Q: The target is a ricin B lectin domain-containing protein from Kibdelosporangium phytohabitans.

Target sequence: MAISQVFTSDPNPGGFAEWNHDTNFFKVCDRQNDGYSAEGWVYDVDTGEDIAHLVDPSHGDGCSGTAVPQGNGHRLNLRVCLLRGGNRNFTGARDIGRG

Starting minibinder: QRVRIRVFTAEFSLRSLRRALREARGLPADAPVTRSQALDFLGEFMRREYAGDPDYSPVVEPASPTRLRVIIFQRERLV

Co-folded model of the target and the binder:
Amino acid sequence: MAISQVFTSDPNPGGFAEWNHDTNFFKVCDRQNDGYSAEGWVYDVDTGEDIAHLVDPSHGDGCSGTAVPQGNGHRLNLRVCLLRGGNRNFTGARDIGRG
Amino acid sequence: QRVRIRVFTAEFSLRSLRRALREARGLPADAPVTRSQALDFLGEFMRREYAGDPDYSPVVEPASPTRLRVIIFQRERLV
């Protein structure tokens, strides 16, 4: 599978994070225009280190993404939450296999 | 035509970037890599990844003693 995703844990998930295994592109998306932002992380399971962290400061629709120079060949964990007032809500996490 | 500028940031672990630099250049795992070298590596990577994309403008800078930051200015054309 070329794409792995994880959704926030709210009943109608307000956000998700995504990793493209072909390109090492990390993307965080907000699915609702409701004053929340989406925040995401990529963790290297093999080393226990976070690799990359994305914060979308917009309160709108859309996705924020970045190419990532790390993670190739390493086991990765993807995490996402919704931000409101500096608080992280509805965290979702998923082991997504090798980068 | 309407154009929207989206600005967002990504942060990258300095330790993980040092490891990635060593791997990319075939260096030993204990080879010294300075913060400045890691910053240059990240900058070169971002320039190369986005060289053909006029709608993405990455700016690389220090964030903290343990993290580097990329600020991405994205030009988005609205329908």

A: All structures and binding effects here are computed, not measured.

Q: In the binder, how would you classify the predicted effect on affinity of serine 16 to arginine, alanine 20 to tryptophan and tyrosine 50 to tryptophan?

A: Strongly detrimental. The variant has no reliable pose. Ser16 and Ala20, in helix 1, sit by the target's Gln70, while Tyr50, in helix 2, hydrogen-bonds to the target's Ala67 backbone. Three larger side chains may crowd the interface, but none can be singled out.

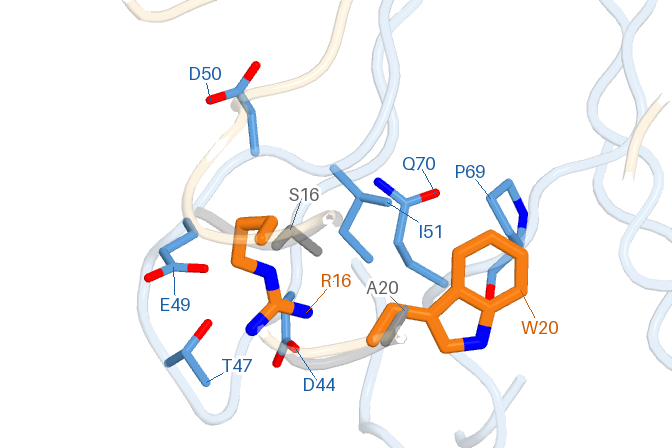
Serine 16 to arginine and alanine 20 to tryptophan, overlaid on the earlier pose near target Ile51 and Gln70, with old side chains gray, new ones orange and target residues blue. These views use one predicted model apiece and draw its polar contacts as dashes; some don't hold up in repeat predictions, and the text doesn't count them.

Q: Would tyrosine 50 to phenylalanine alone give a better predicted binder?

A: No, a worse one. Removing the hydroxyl trades the bond to target Ala67 for packing against target Phe25. Binder Glu23 gains a hydrogen bond to target His74, but binder Phe12 and Phe45 each lose a contact.

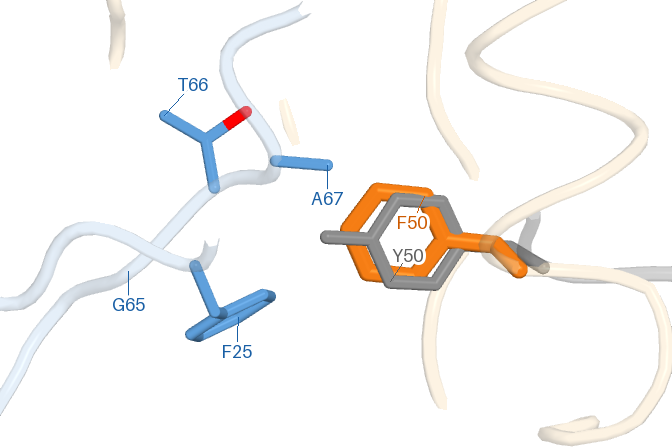
Tyrosine 50 to phenylalanine, with target Phe25 and Ala67.

Q: Where does that substitution plus arginine 6 to lysine and leucine 17 to threonine land relative to the running best?

A: Above it in the predictions, so all three carry forward. In strand 1, Lys6 keeps arginine's salt bridge to target Asp56 and hydrogen bonds to Cys63 and Ser64, and adds packing on Pro57. Thr17, in helix 1, hydrogen-bonds to target Gln70, which leucine only rested against. Since Phe50 alone fares worse, one or both of these presumably supply the gain.

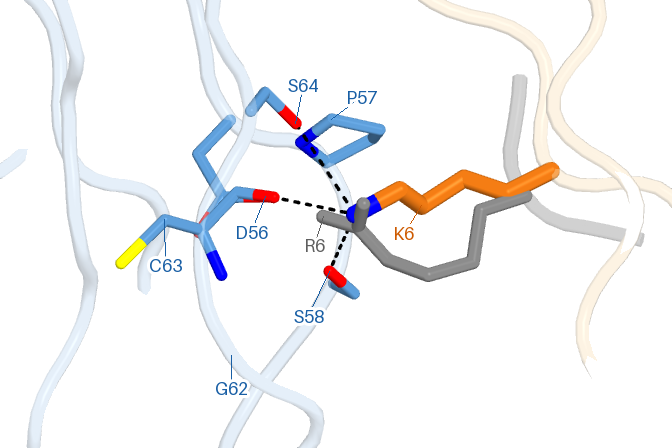
Arginine 6 to lysine, with target Asp56, Pro57, Cys63 and Ser64.

Q: Would phenylalanine 12 to leucine with phenylalanine 45 to methionine help or hurt the modelled interaction?

A: Hurt, greatly. Phe12, in strand 1, spans target Ala52, Val68 and Gln70, whereas leucine reaches only Ala52. In helix 2, Met45 keeps target Pro69 but loses Ala67. Reduced nonpolar coverage is a plausible cause.

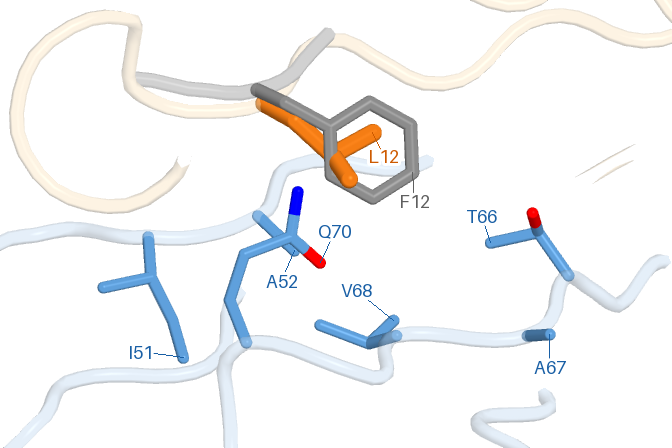
Phenylalanine 12 to leucine, with target Ala52, Val68 and Gln70.

Q: How do you classify phenylalanine 45 to leucine with glutamate 76 to aspartate?

A: Detrimental to predicted affinity. Leu45 likewise retains target Pro69 and gives up Ala67. Position 76, in strand 3, makes no lasting contact either way, though an indirect effect remains possible.

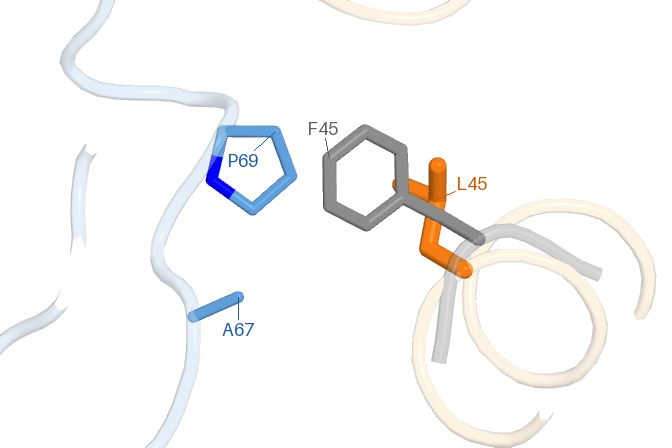
Phenylalanine 45 to leucine, with target Ala67 and Pro69.

Q: Should I expect a better binder from phenylalanine 8 to isoleucine, serine 13 to tyrosine and glutamate 23 to phenylalanine?

A: No, a far worse one is predicted. In strand 1, Ile8 keeps target Ser64 but loses the ring's contacts with Leu54 and Pro57. Phe23, in helix 1, cannot hydrogen-bond to target His74. Tyr13 adds a bond to target Asp50, apparently too little to compensate.

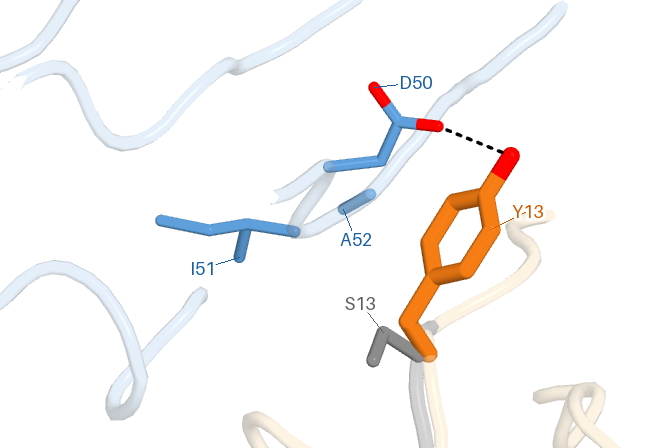
Serine 13 to tyrosine, with target Asp50 and Ile51.

Q: Where does phenylalanine 45 to alanine land?

A: Above the running best in predicted binding, and it is kept. Alanine still touches target Pro69, which binder Phe41 and Leu42 now reach too, and binder Glu49 meets target Phe25. A methyl group may let helix 2 settle closer than the larger side chains allow. Alanine also loses target Ala67, so that loss alone probably doesn't explain the leucine and methionine variants.

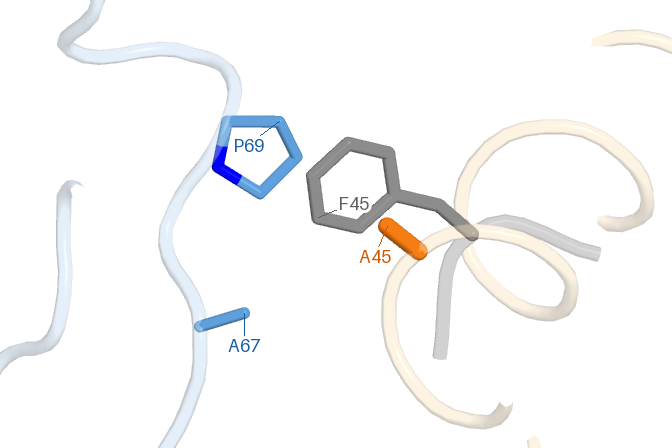
Phenylalanine 45 to alanine, with target Ala67 and Pro69.

Q: Would phenylalanine 8 to threonine with methionine 46 to asparagine help or hurt?

A: Neither, really, in the predictions, so the running best stands. Thr8 loses target Pro57 and Gly65 but keeps Leu54 and hydrogen-bonds to Ser64. Asn46, in helix 2, still lies against target Ala67 and adds hydrogen bonds to its backbone and to target Thr66. The polar gains may offset the lost packing.

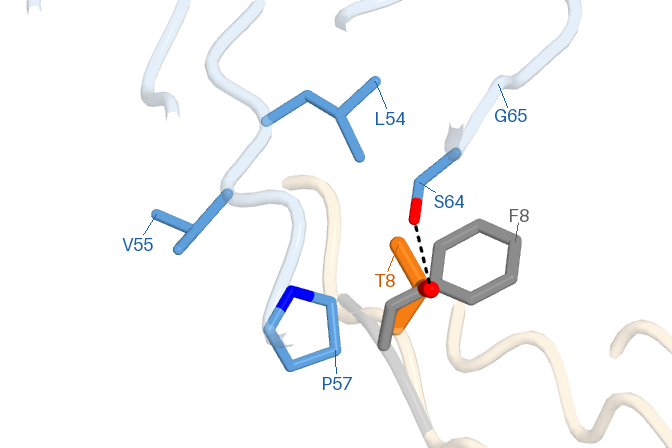
Phenylalanine 8 to threonine, with target Leu54, Pro57 and Ser64.

Q: How would you classify arginine 15 to glycine with alanine 20 to isoleucine?

A: Detrimental, as modelled. Glycine forfeits the salt bridge to target Glu49 and may loosen helix 1. Ile20 reaches target Pro69 as well as Gln70, but binder Glu23 loses target His74.

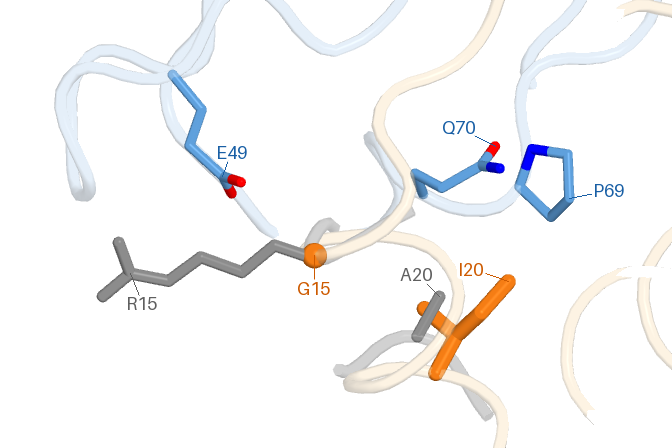
Arginine 15 to glycine and alanine 20 to isoleucine, with target Glu49, Pro69 and Gln70.

Q: Would alanine 45 to serine with isoleucine 72 to valine give a better predicted binder?

A: No, a worse one. Ser45 still meets target Pro69, and position 72, in strand 3, only grazes the target either way. However, binder Phe41 loses Pro69 and Arg15 loses its salt bridge. A hydroxyl may suit the nonpolar proline less well, or valine may leave the binder less well packed.

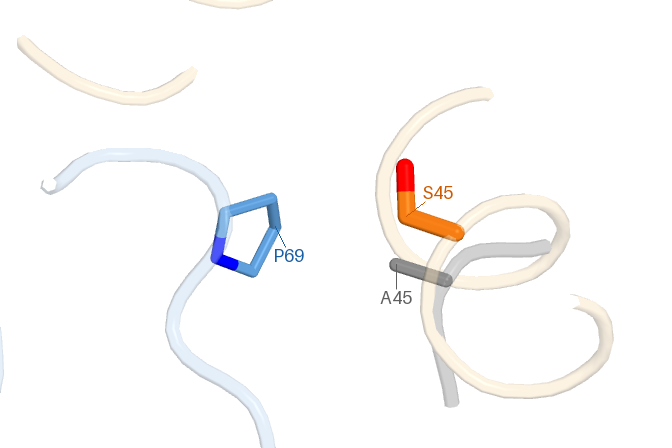
Alanine 45 to serine, with target Pro69.

Q: Where does phenylalanine 8 to lysine with methionine 46 to isoleucine land?

A: Below the running best, by prediction. Lys8 hydrogen-bonds to target Cys63 and Ser64 but abandons Leu54, Pro57 and Gly65. Binder Lys6 loses target Asp56, Pro57 and Cys63, suggesting that the two lysines compete. Ile46 preserves the contact with target Ala67.

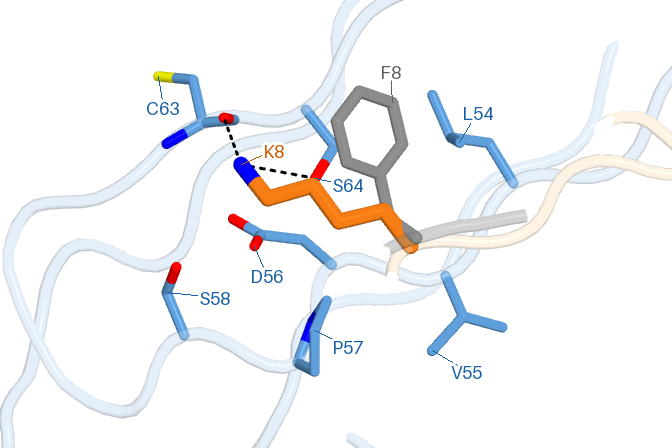
Phenylalanine 8 to lysine, with target Leu54, Pro57, Cys63 and Ser64.

Q: Would threonine 66 to arginine in the binder help or hurt?

A: Neither is predicted, and it isn't kept. Both side chains at this loop position lack a stable target contact.

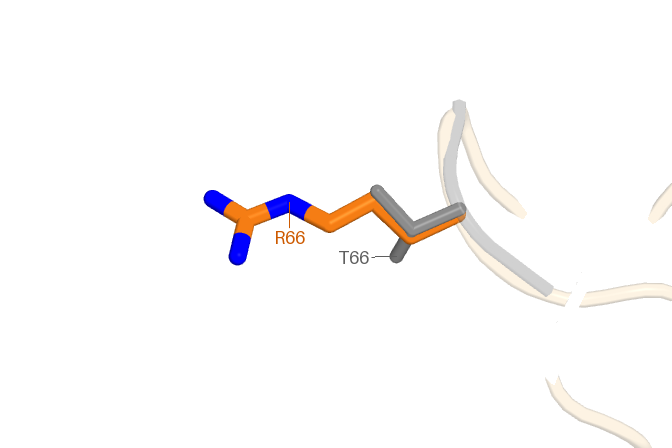
Threonine 66 to arginine, with no target residue near enough to draw.

Q: How do you classify serine 13 to asparagine with threonine 17 to proline?

A: Strongly detrimental to predicted affinity. Asn13 keeps the backbone pairing with target Ile51 and adds a bond to the Asp50 backbone. Pro17 loses the hydrogen bond to target Gln70 and, lacking an amide hydrogen, may distort helix 1. That makes proline the likelier cause, though it isn't isolated.

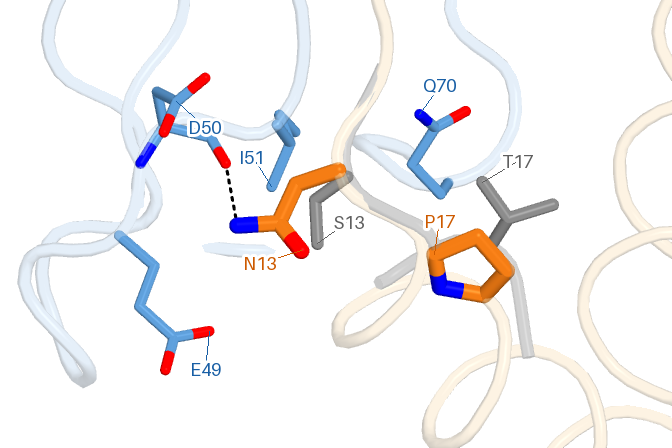
Serine 13 to asparagine and threonine 17 to proline, with target Asp50, Ile51 and Gln70.

Q: Would ordering arginine 15 to lysine with alanine 20 to leucine give me a better binder?

A: No, a worse one is expected. Lys15 touches target Glu49 without a salt bridge. Leu20 adds target Pro69, while binder Phe41 loses it and Glu23 loses target His74. Ile20 also came with the loss of His74, so bulk here may displace helix 1, though both variants remove Arg15 too.

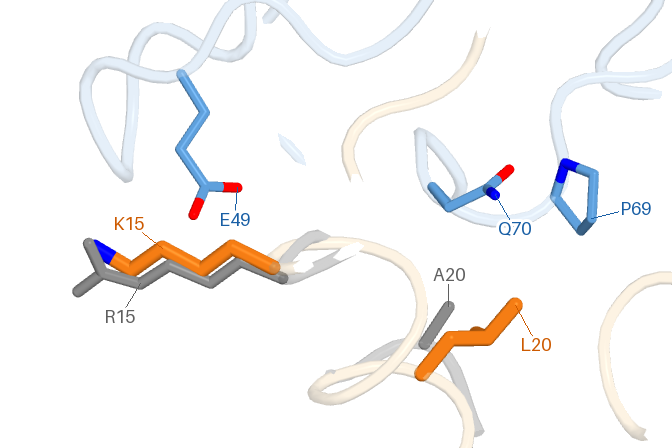
Arginine 15 to lysine and alanine 20 to leucine, with target Glu49, Pro69 and Gln70.

Q: Where does serine 16 to alanine with glutamate 49 to alanine land?

A: Above the running best in predicted binding, and both carry forward. Ala16 keeps serine's contacts with target Ile51 and Gln70, while Ala49, in helix 2, largely withdraws from target Phe25 and Ala67. Binder Thr9 gains a backbone hydrogen bond to target Val55, and Ser13 bonds to target Glu49. Alanine may steady the helices, or removing a charge beside a nonpolar patch may help.

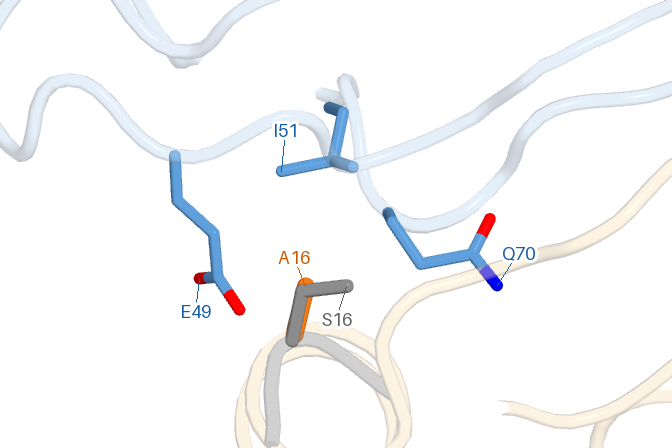
Serine 16 to alanine, with target Ile51 and Gln70.

Q: Would leucine 42 to serine with alanine 49 to glutamate help or hurt?

A: Hurt, according to the predictions. Ser42 loses leucine's contact with target Pro69. The restored glutamate touches target Ala67, but binder Ala10 and Phe12 both lose target Thr66. Either substitution could be responsible.

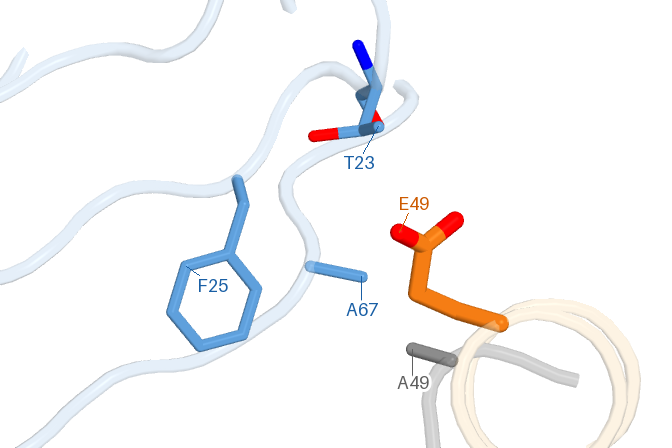
Alanine 49 to glutamate, with target Phe25 and Ala67.

Q: Which design is best overall?

A: The one carrying Lys6, Ala16, Thr17, Ala45, Ala49 and Phe50. It has a confidently modelled interface and is predicted to bind far better than the start.

Final sequence: QRVRIKVFTAEFSLRATRRALREARGLPADAPVTRSQALDFLGEAMRRAFAGDPDYSPVVEPASPTRLRVIIFQRERLV

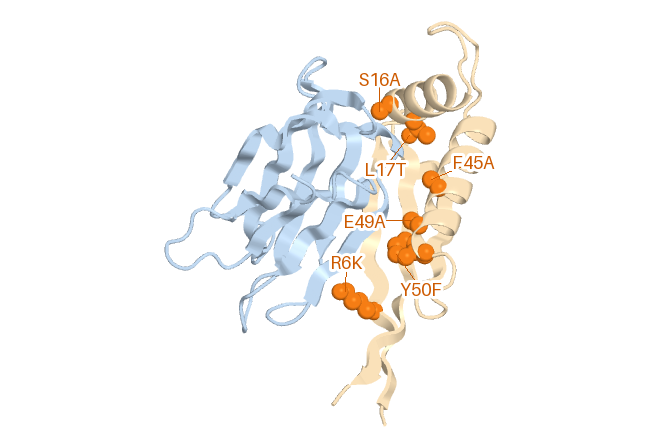
The final complex, with the target pale blue, the binder pale orange and side chains that differ from the start as orange spheres.

Q: What does this target want from a binder?

A: The predictions favor an edge strand whose residues 9, 11 and 13 pair with the backbone of target Val55, His53 and Ile51. Along it, they favor Lys6 at target Asp56, Phe8 over Leu54 and Pro57, and Phe12 across Ala52 and Val68. Threonine at 8 is tolerated alongside Asn46.

In helix 1, they favor small residues at 16 and 20 and polar partners for the target: Arg15 for Glu49, Thr17 for Gln70, Arg19 for Asp44 and Glu23 for His74. In strand 3, Arg67 pairs with target Asp50.

In helix 2, they favor a nonpolar face, with Phe41, Leu42 and a small Ala45 around target Pro69, Ala49 nearby, and Met46 on target Ala67. Phe50 meets target Phe25 but is no gain by itself.

Although mostly from combined substitutions, the predictions argue against bulk at 16, 20 or 45, glycine or proline in helix 1, a second lysine at 8, and smaller side chains at 12 or 42.